Researcher: What must a small helical binder solve at this site? The target offers a greasy helical surface, but acids, arginines and a histidine are scattered through it, so a purely oily face would leave charges unanswered. Here are the two chains.
Target, DUF2605 domain-containing protein from Synechococcus elongatus: MTLPELPAQPELLKAILEPLLDDFLFWFDRAEQLLTKESIDFLTPEEQAALCNRLAVATAEVRSTQALFKAMDGSIGIEVAVMKPWHALVTECWQIGARWRREQAQQLPPETSQ
Starting binder, 70 residues: SIIEQALELLRYRVEFFKPALDMDDPEERRIAMRRFNRFVRRVREAAADSSDEEIAEVIAEAIEELLPAQ

Computed backbone of the complex, before any changes:
Amino acid sequence: MTLPELPAQPELLKAILEPLLDDFLFWFDRAEQLLTKESIDFLTPEEQAALCNRLAVATAEVRSTQALFKAMDGSIGIEVAVMKPWHALVTECWQIGARWRREQAQQLPPETSQ
Amino acid sequence: SIIEQALELLRYRVEFFKPALDMDDPEERRIAMRRFNRFVRRVREAAADSSDEEIAEVIAEAIEELLPAQ
């Protein structure tokens, strides 16, 4: 098909990219909620503050990318290389959250009346 | 090409979610699964609505190939 108005190609990229960008924002927000509500014992306060700053910067980058993607009506894809630092940050935050939750469970003593 | 870009991003999305599905936290795992299933549904719908049958078929096959357990 050679029709110049093949909307399925831009819509297909949109269907992949929009939820991917939304997921970065979702997981960044969840990580930020944890880091602002809890003191993470295995991080120094400086490390925790730095991670919060990295989340804020990455969130702004994803939002700017969303705006650009909308302005171009999804006609240009976003390269994986642009998203790799965001993916690495999400993975790091998942690992930190998992460890924090494990250590919270370890801090709850068994019932003392054993 | 658009097909190659779409396939690269689709593969990346699947690889991104595989570690999330193995998380120890059952609530986080449930959240990740719901978002992944919504992504799959959205891509399947977009592929099914494609007026270019070759592109739709390539993407549909990629979805099936990339999501063997999902």

Modeller: Everything here, structures and outcomes alike, is computed; nothing has been measured. In the starting model, binder helix 1 lays L9, Y12 and F16 along the target's L17, L20, F24, M83, H87 and W94. Helix 2 sets I31 against the target's W27 and F39 against its I16 and P19. Around these, binder R13 and R35 pair with the target's D23, R42 with E18, E28 with R30, D24 with R102 and D25 with R101. All edits are in the binder, and each candidate is compared with the reference, the best design so far.

Researcher: The first candidate is D24Y + E28Y + A47D. D24 sits in the loop after helix 1, while E28 and A47 are on helix 2. What happens?

Modeller: Predicted affinity decreases sharply, so the reference stays. Before the edits, D24 and E28 pair with the target's R102 and R30, and A47 is only marginally near L12. Afterwards the model finds no settled placement for the binder. Losing two acids that face arginines may contribute, but the three edits can't be separated.

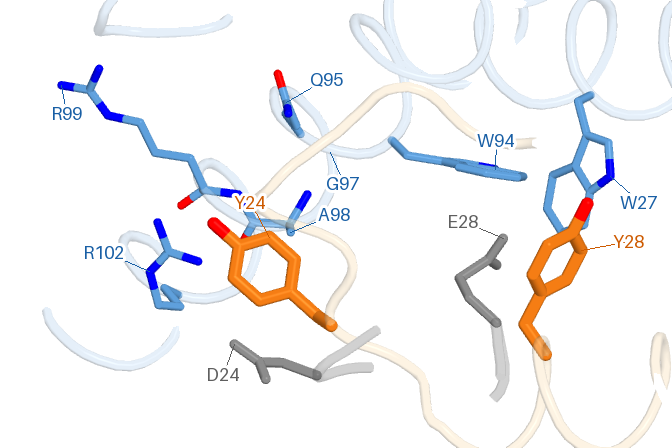
D24Y and E28Y laid onto the earlier pose near target W27, W94, R99 and R102, with old side chains gray, new ones orange and the target's residues blue. Throughout, dashed lines are the polar contacts of just the one model drawn; a bond that most other predictions lack is treated as absent in the text.

Researcher: Next is F16Y + E28R + I59L, on helices 1, 2 and 3. F16 sits among the target's L20, F24, H87, V90 and W94, and I59 rests on L12. Does the trio hold?

Modeller: No, it is strongly disfavored by the calculation, and the reference is unchanged. Again no reliable pose emerges. E28R puts a positive charge where an acid had paired with the target's R30, so repulsion is a plausible factor. F16Y also brings a hydroxyl into a greasy pocket, and nothing here isolates either edit.

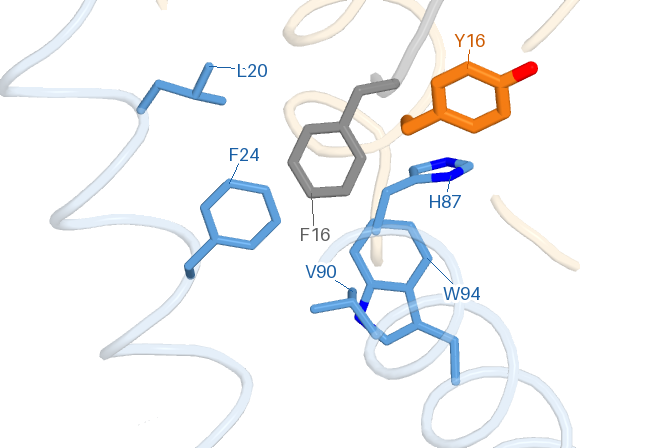
F16Y beside target residues L20, F24, H87, V90 and W94.

Researcher: How about A20Y + R42A + I59M? A20 is on helix 1 against the target's W94, and R42 is on helix 2, paired with E18.

Modeller: The trio is predicted to be tolerated, with affinity about level, so it isn't carried forward. Y20 still meets the target's W94 and M59 still meets L12. A42 gives up the salt bridge with E18, while the unedited E28 gains one with R101. That gain may offset the loss, though the contacts can't prove it.

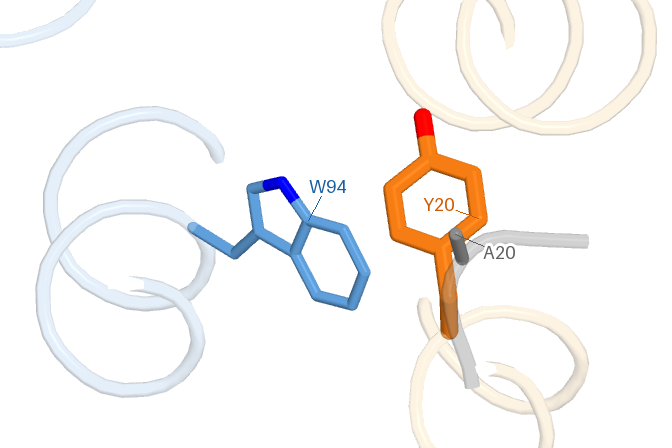
A20Y beside target residue W94.

Researcher: I63D is a single edit on helix 3, at a position with no steady contact with the target. Does it matter?

Modeller: It is predicted to be advantageous, by a clear margin, and I63D enters the reference. The contacts don't explain why: D63 touches nothing on the target either, and elsewhere Y12 loses a hydrogen bond to the backbone of M83 and F16 loses its contact with L20. Any benefit presumably arises away from the interface.

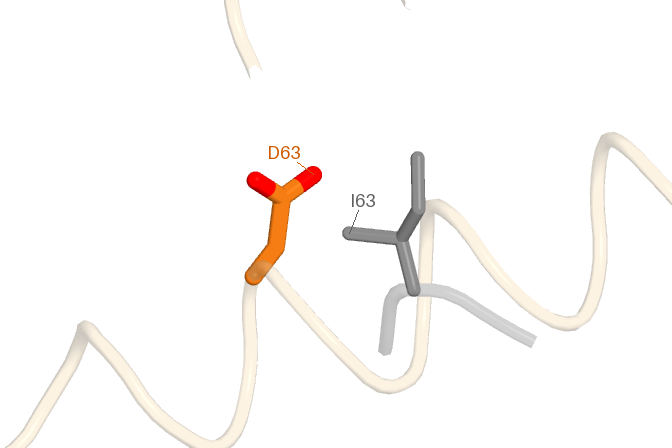
I63D on helix 3, with the old binder laid onto the new pose and no target residue close enough to draw.

Researcher: On top of I63D comes Y12F + P19D + E45R. Y12, on helix 1, packs against the target's V80 and H87 and hydrogen-bonds to H87. P19, also on helix 1, and E45, on helix 2, have no steady target contact.

Modeller: Predicted affinity increases greatly, and all three edits join the reference. F12 drops the hydroxyl and now packs on the target's L20, F24, V80, M83 and H87. D19 supplies a new hydrogen bond to H87, while R45 still touches nothing. An all-carbon ring seems well suited to this greasy pocket, but the gain belongs to the trio.

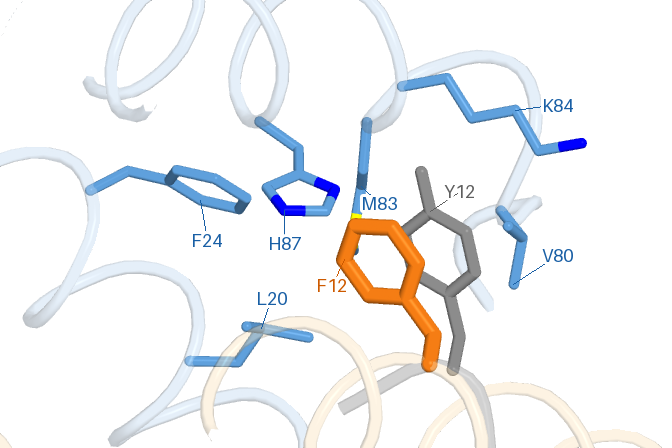
Y12F beside target residues L20, F24, V80, M83, K84 and H87.

Researcher: In this reference, E28 on helix 2 forms salt bridges with both R30 and R101 of the target. What does E28Y do alone?

Modeller: It is predicted to be tolerated, with little change, and the reference keeps E28. Y28 loses both salt bridges but packs on the target's W27, W94 and A98 and hydrogen-bonds to the backbone of W94 and A98. Aromatic contact appears to stand in for charge pairing here.

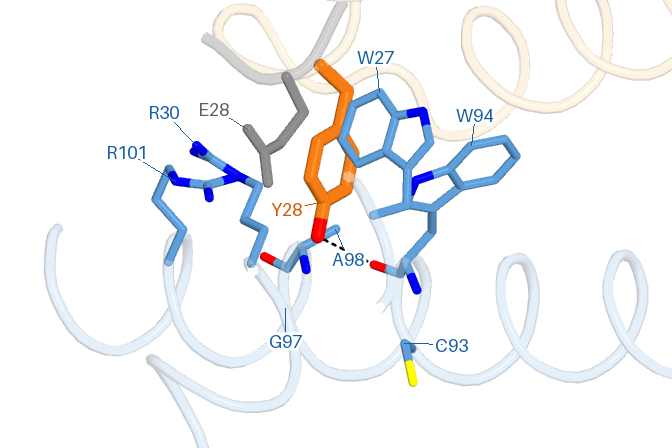
E28Y beside target residues W27, R30, W94, A98 and R101.

Researcher: And E28N, which is polar but uncharged?

Modeller: Predicted affinity again stays about level, and E28 remains. N28 packs on the target's W27 and keeps a hydrogen bond to R30, but both salt bridges are gone. A neutral polar group seems to be enough at this position.

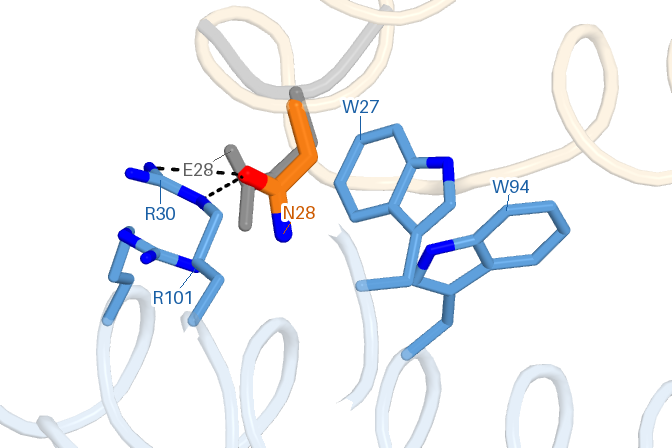
E28N beside target residues W27, R30, W94 and R101.

Researcher: I55L swaps one greasy side chain for another on helix 3, where I55 packs on the target's L12. Does the shape matter?

Modeller: Hardly, by this calculation: the candidate scarcely differs from the reference, which stays put. L55 keeps the same contact with L12, as expected for two side chains of similar size and equal greasiness.

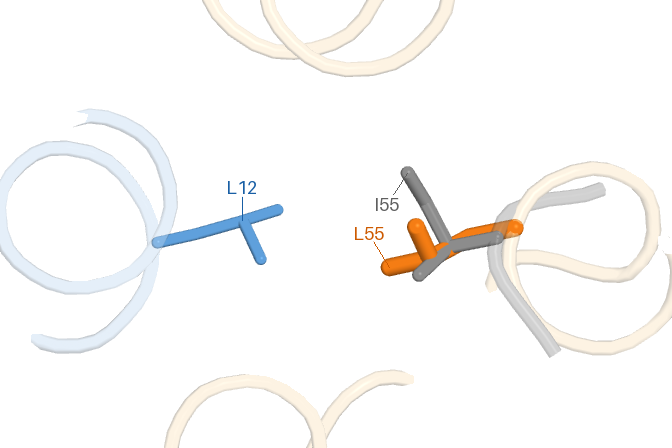
I55L beside target residue L12.

Researcher: Now I2Q + Q5S + V43M. I2 and Q5 are near the start of helix 1, with I2 on the target's Q9 and L13 and Q5 near L13 and G77. V43, on helix 2, packs on I16.

Modeller: The combination is disfavored by the calculation, and the reference holds. Q2 loses the contact with L13, and S5 no longer comes near G77. M43 actually gains the target's L12 and A15, so extra contact there doesn't rescue the set. Swapping greasy I2 for a polar side chain may hurt, but no edit is isolated.

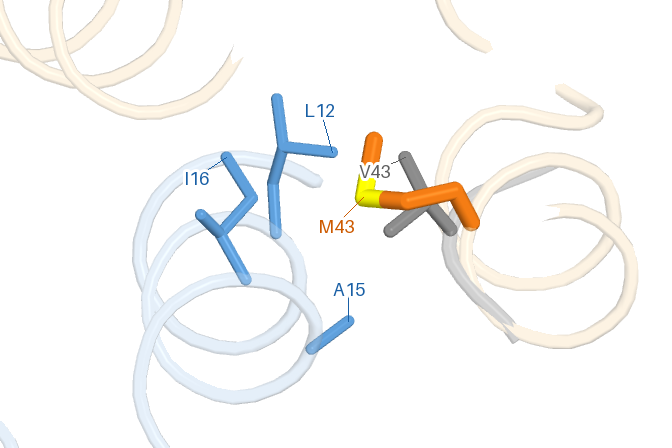
V43M beside target residues L12, A15 and I16.

Researcher: Consider E28M + R42F, both on helix 2. This removes the acid facing R30 and R101 and the arginine paired with E18.

Modeller: The pair is predicted to be tolerated, at about the same affinity, and neither edit is kept. M28 packs on the target's W27 and W94, and F42 on A15 and P19. Greasy contact seems able to replace the lost salt bridges at this edge.

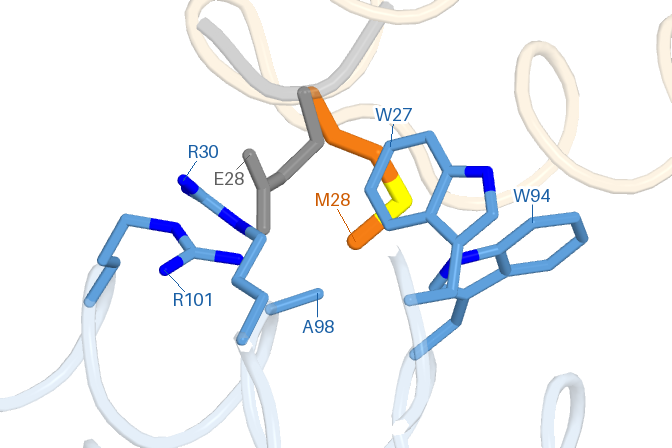
E28M beside target residues W27, R30, W94, A98 and R101.

Researcher: What about E8I + F16L on helix 1? E8 is only loosely near the target's V80, whereas F16 is buried among L20, F24, H87, V90 and W94.

Modeller: Little changes in predicted affinity, and the reference stands. I8 remains just as loosely placed near V80. L16 loses L20 and V90 but still packs on the target's F24, H87 and W94, so a smaller greasy side chain appears to retain enough of the pocket.

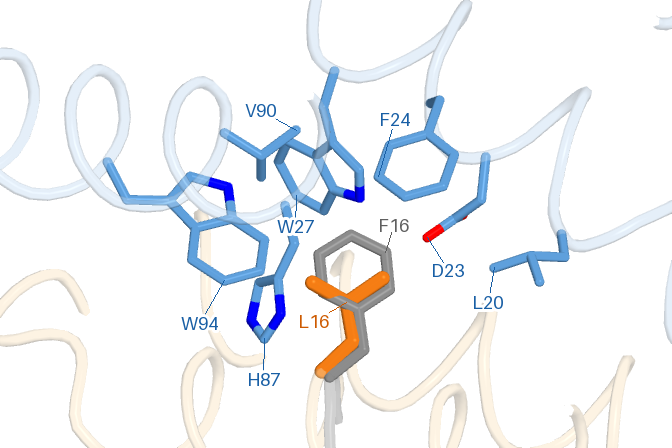
F16L, from the E8I + F16L candidate, beside target residues L20, F24, H87, V90 and W94.

Researcher: L10W + R42Q enlarges a helix 1 residue lying near the target's I16 and neutralizes R42 on helix 2. Is there room?

Modeller: Predicted affinity decreases, so both edits are dropped. W10 gains no firmer hold on I16, and Q42 loses the salt bridge with the target's E18. Tryptophan's bulk may be awkward at position 10, but the pair leaves that unproven.

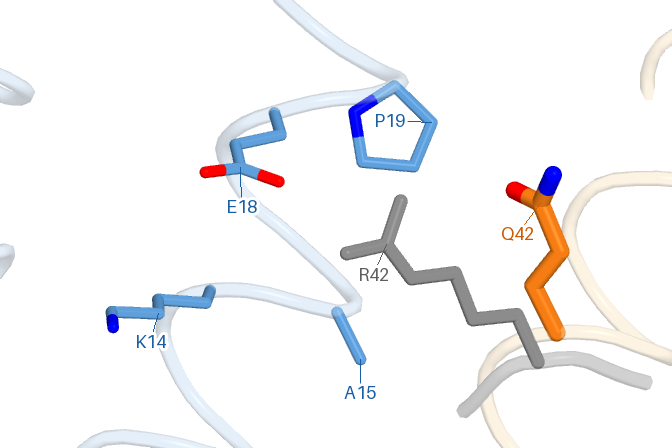
R42Q beside target residues K14, A15, E18 and P19.

Researcher: I2V + F16D + M23Y changes both ends of helix 1 and the loop after it, where M23 packs on the target's W94. What does an acid do at position 16?

Modeller: The set is predicted to be damaging, and the reference is unchanged. D16 hydrogen-bonds to the target's H87 but loses L20, F24, V90 and W94, and it sits near the like-charged D23. V2 shifts from Q9 and L13 to P7, while Y23 keeps W94 and adds Q95. The acid at 16 is a likely contributor, not a proven cause.

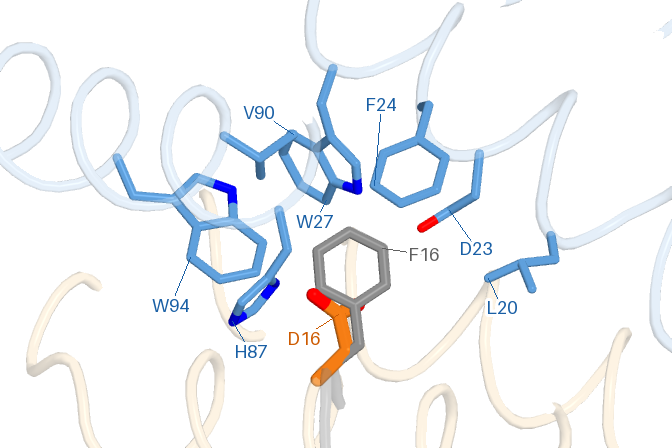
F16D beside target residues L20, D23, F24, H87, V90 and W94.

Researcher: L10E stands alone, with a charge on helix 1 near the target's I16. Does it pass?

Modeller: It is strongly disfavored by the calculation, and L10 stays. E10 is no closer to I16 than before, while R13 loses its salt bridge with the target's D23 and F39 loses I16. A negative charge probably sits poorly beside this greasy patch.

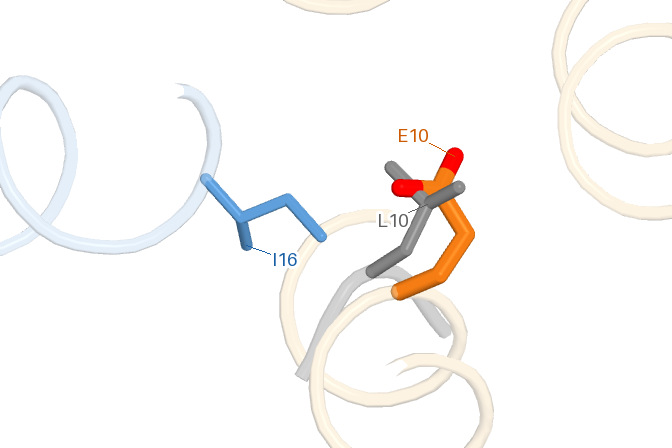
L10E beside target residue I16.

Researcher: V43A trims the helix 2 side chain that packs on the target's I16. How much does that cost?

Modeller: Almost nothing is lost in the prediction, and the reference keeps V43. A43 gives up I16 and only skims L12. That contact appears to contribute little by itself.

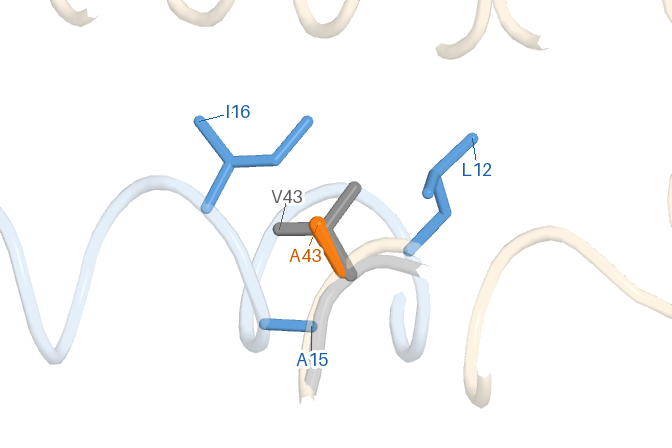
V43A beside target residues L12, A15 and I16.

Researcher: F16L has been seen with E8I. What does it do by itself?

Modeller: Alone, it is also predicted to be tolerated, and F16 remains in the reference. L16 again holds the target's F24, H87 and W94 without L20 or V90. The pocket seems to accept a greasy side chain that isn't aromatic.

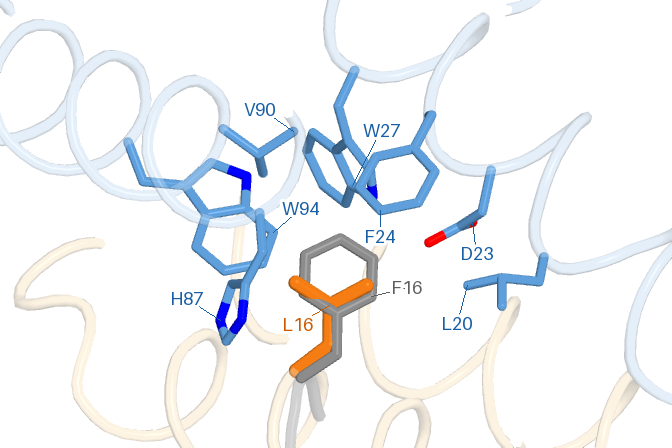
F16L as a single edit beside target residues L20, F24, H87, V90 and W94.

Researcher: L9N + S50V moves polarity one way and grease the other. L9, on helix 1, packs on the target's L17 and M83; S50, in the loop after helix 2, has no steady contact.

Modeller: The pair is favored by the calculation, by a clear margin, and both edits enter the reference. N9 keeps L17, loses M83 and hydrogen-bonds to the backbone of the target's I78. V50 newly packs on A8 and L12. Each change offers a plausible benefit, but the two aren't separated.

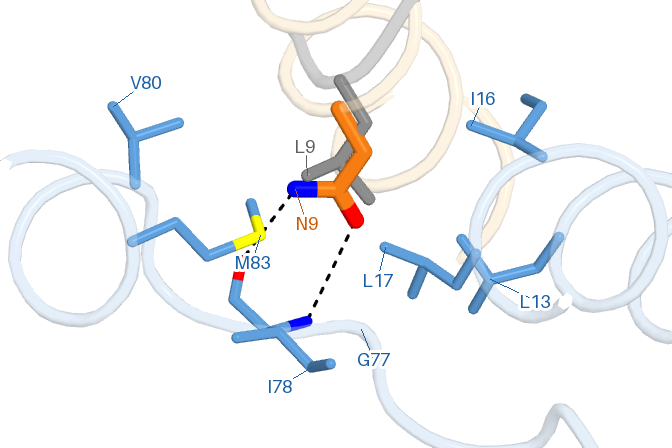
L9N beside target residues L13, L17, G77, I78, V80 and M83.

Researcher: Which design stands at the end?

Modeller: The best is the start plus I63D, Y12F, P19D, E45R, L9N and S50V, with a predicted affinity far above the starting design's.
Final binder: SIIEQALENLRFRVEFFKDALDMDDPEERRIAMRRFNRFVRRVRRAAADVSDEEIAEVIAEADEELLPAQ

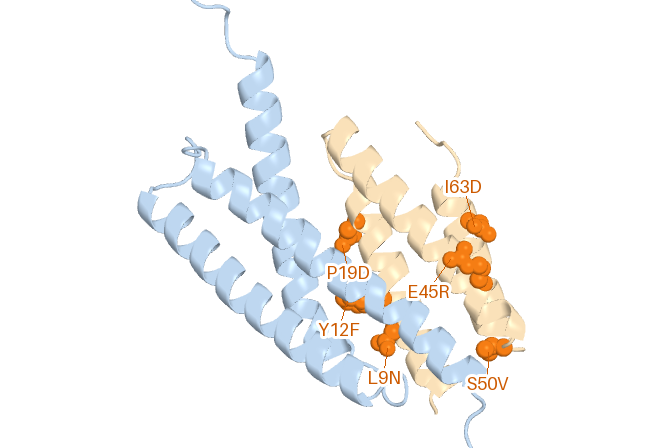
The whole final complex, target pale blue and binder pale orange, with side chains that differ from the start as orange spheres.

Researcher: So what does this target want from a binder?

Modeller: The predictions favor a greasy core on helix 1. Position 12 suits phenylalanine, though its gain came with P19D and E45R. Position 16 accepts phenylalanine or leucine; the candidates with tyrosine or aspartate there fared worse, always alongside other edits. Position 10 should stay leucine: glutamate alone is strongly disfavored, and tryptophan fell in a pair.

Around that core, polar groups help where they have a partner: N9 at the backbone of the target's I78, D19 at H87. Near L12, the target accepts greasy side chains at 50 and 55. R13 and R35 facing D23, and D25 facing R101, look sensible to keep, but were never edited.

Helix 2's edge is more forgiving. Position 28 tolerates tyrosine or asparagine alone, and methionine alongside R42F; arginine appeared only in a failed trio. Position 43 tolerates alanine. The main things to avoid are charge against the greasy patch and crediting one edit for a group's result. I63D is a reminder that a predicted gain can come without any contact to explain it.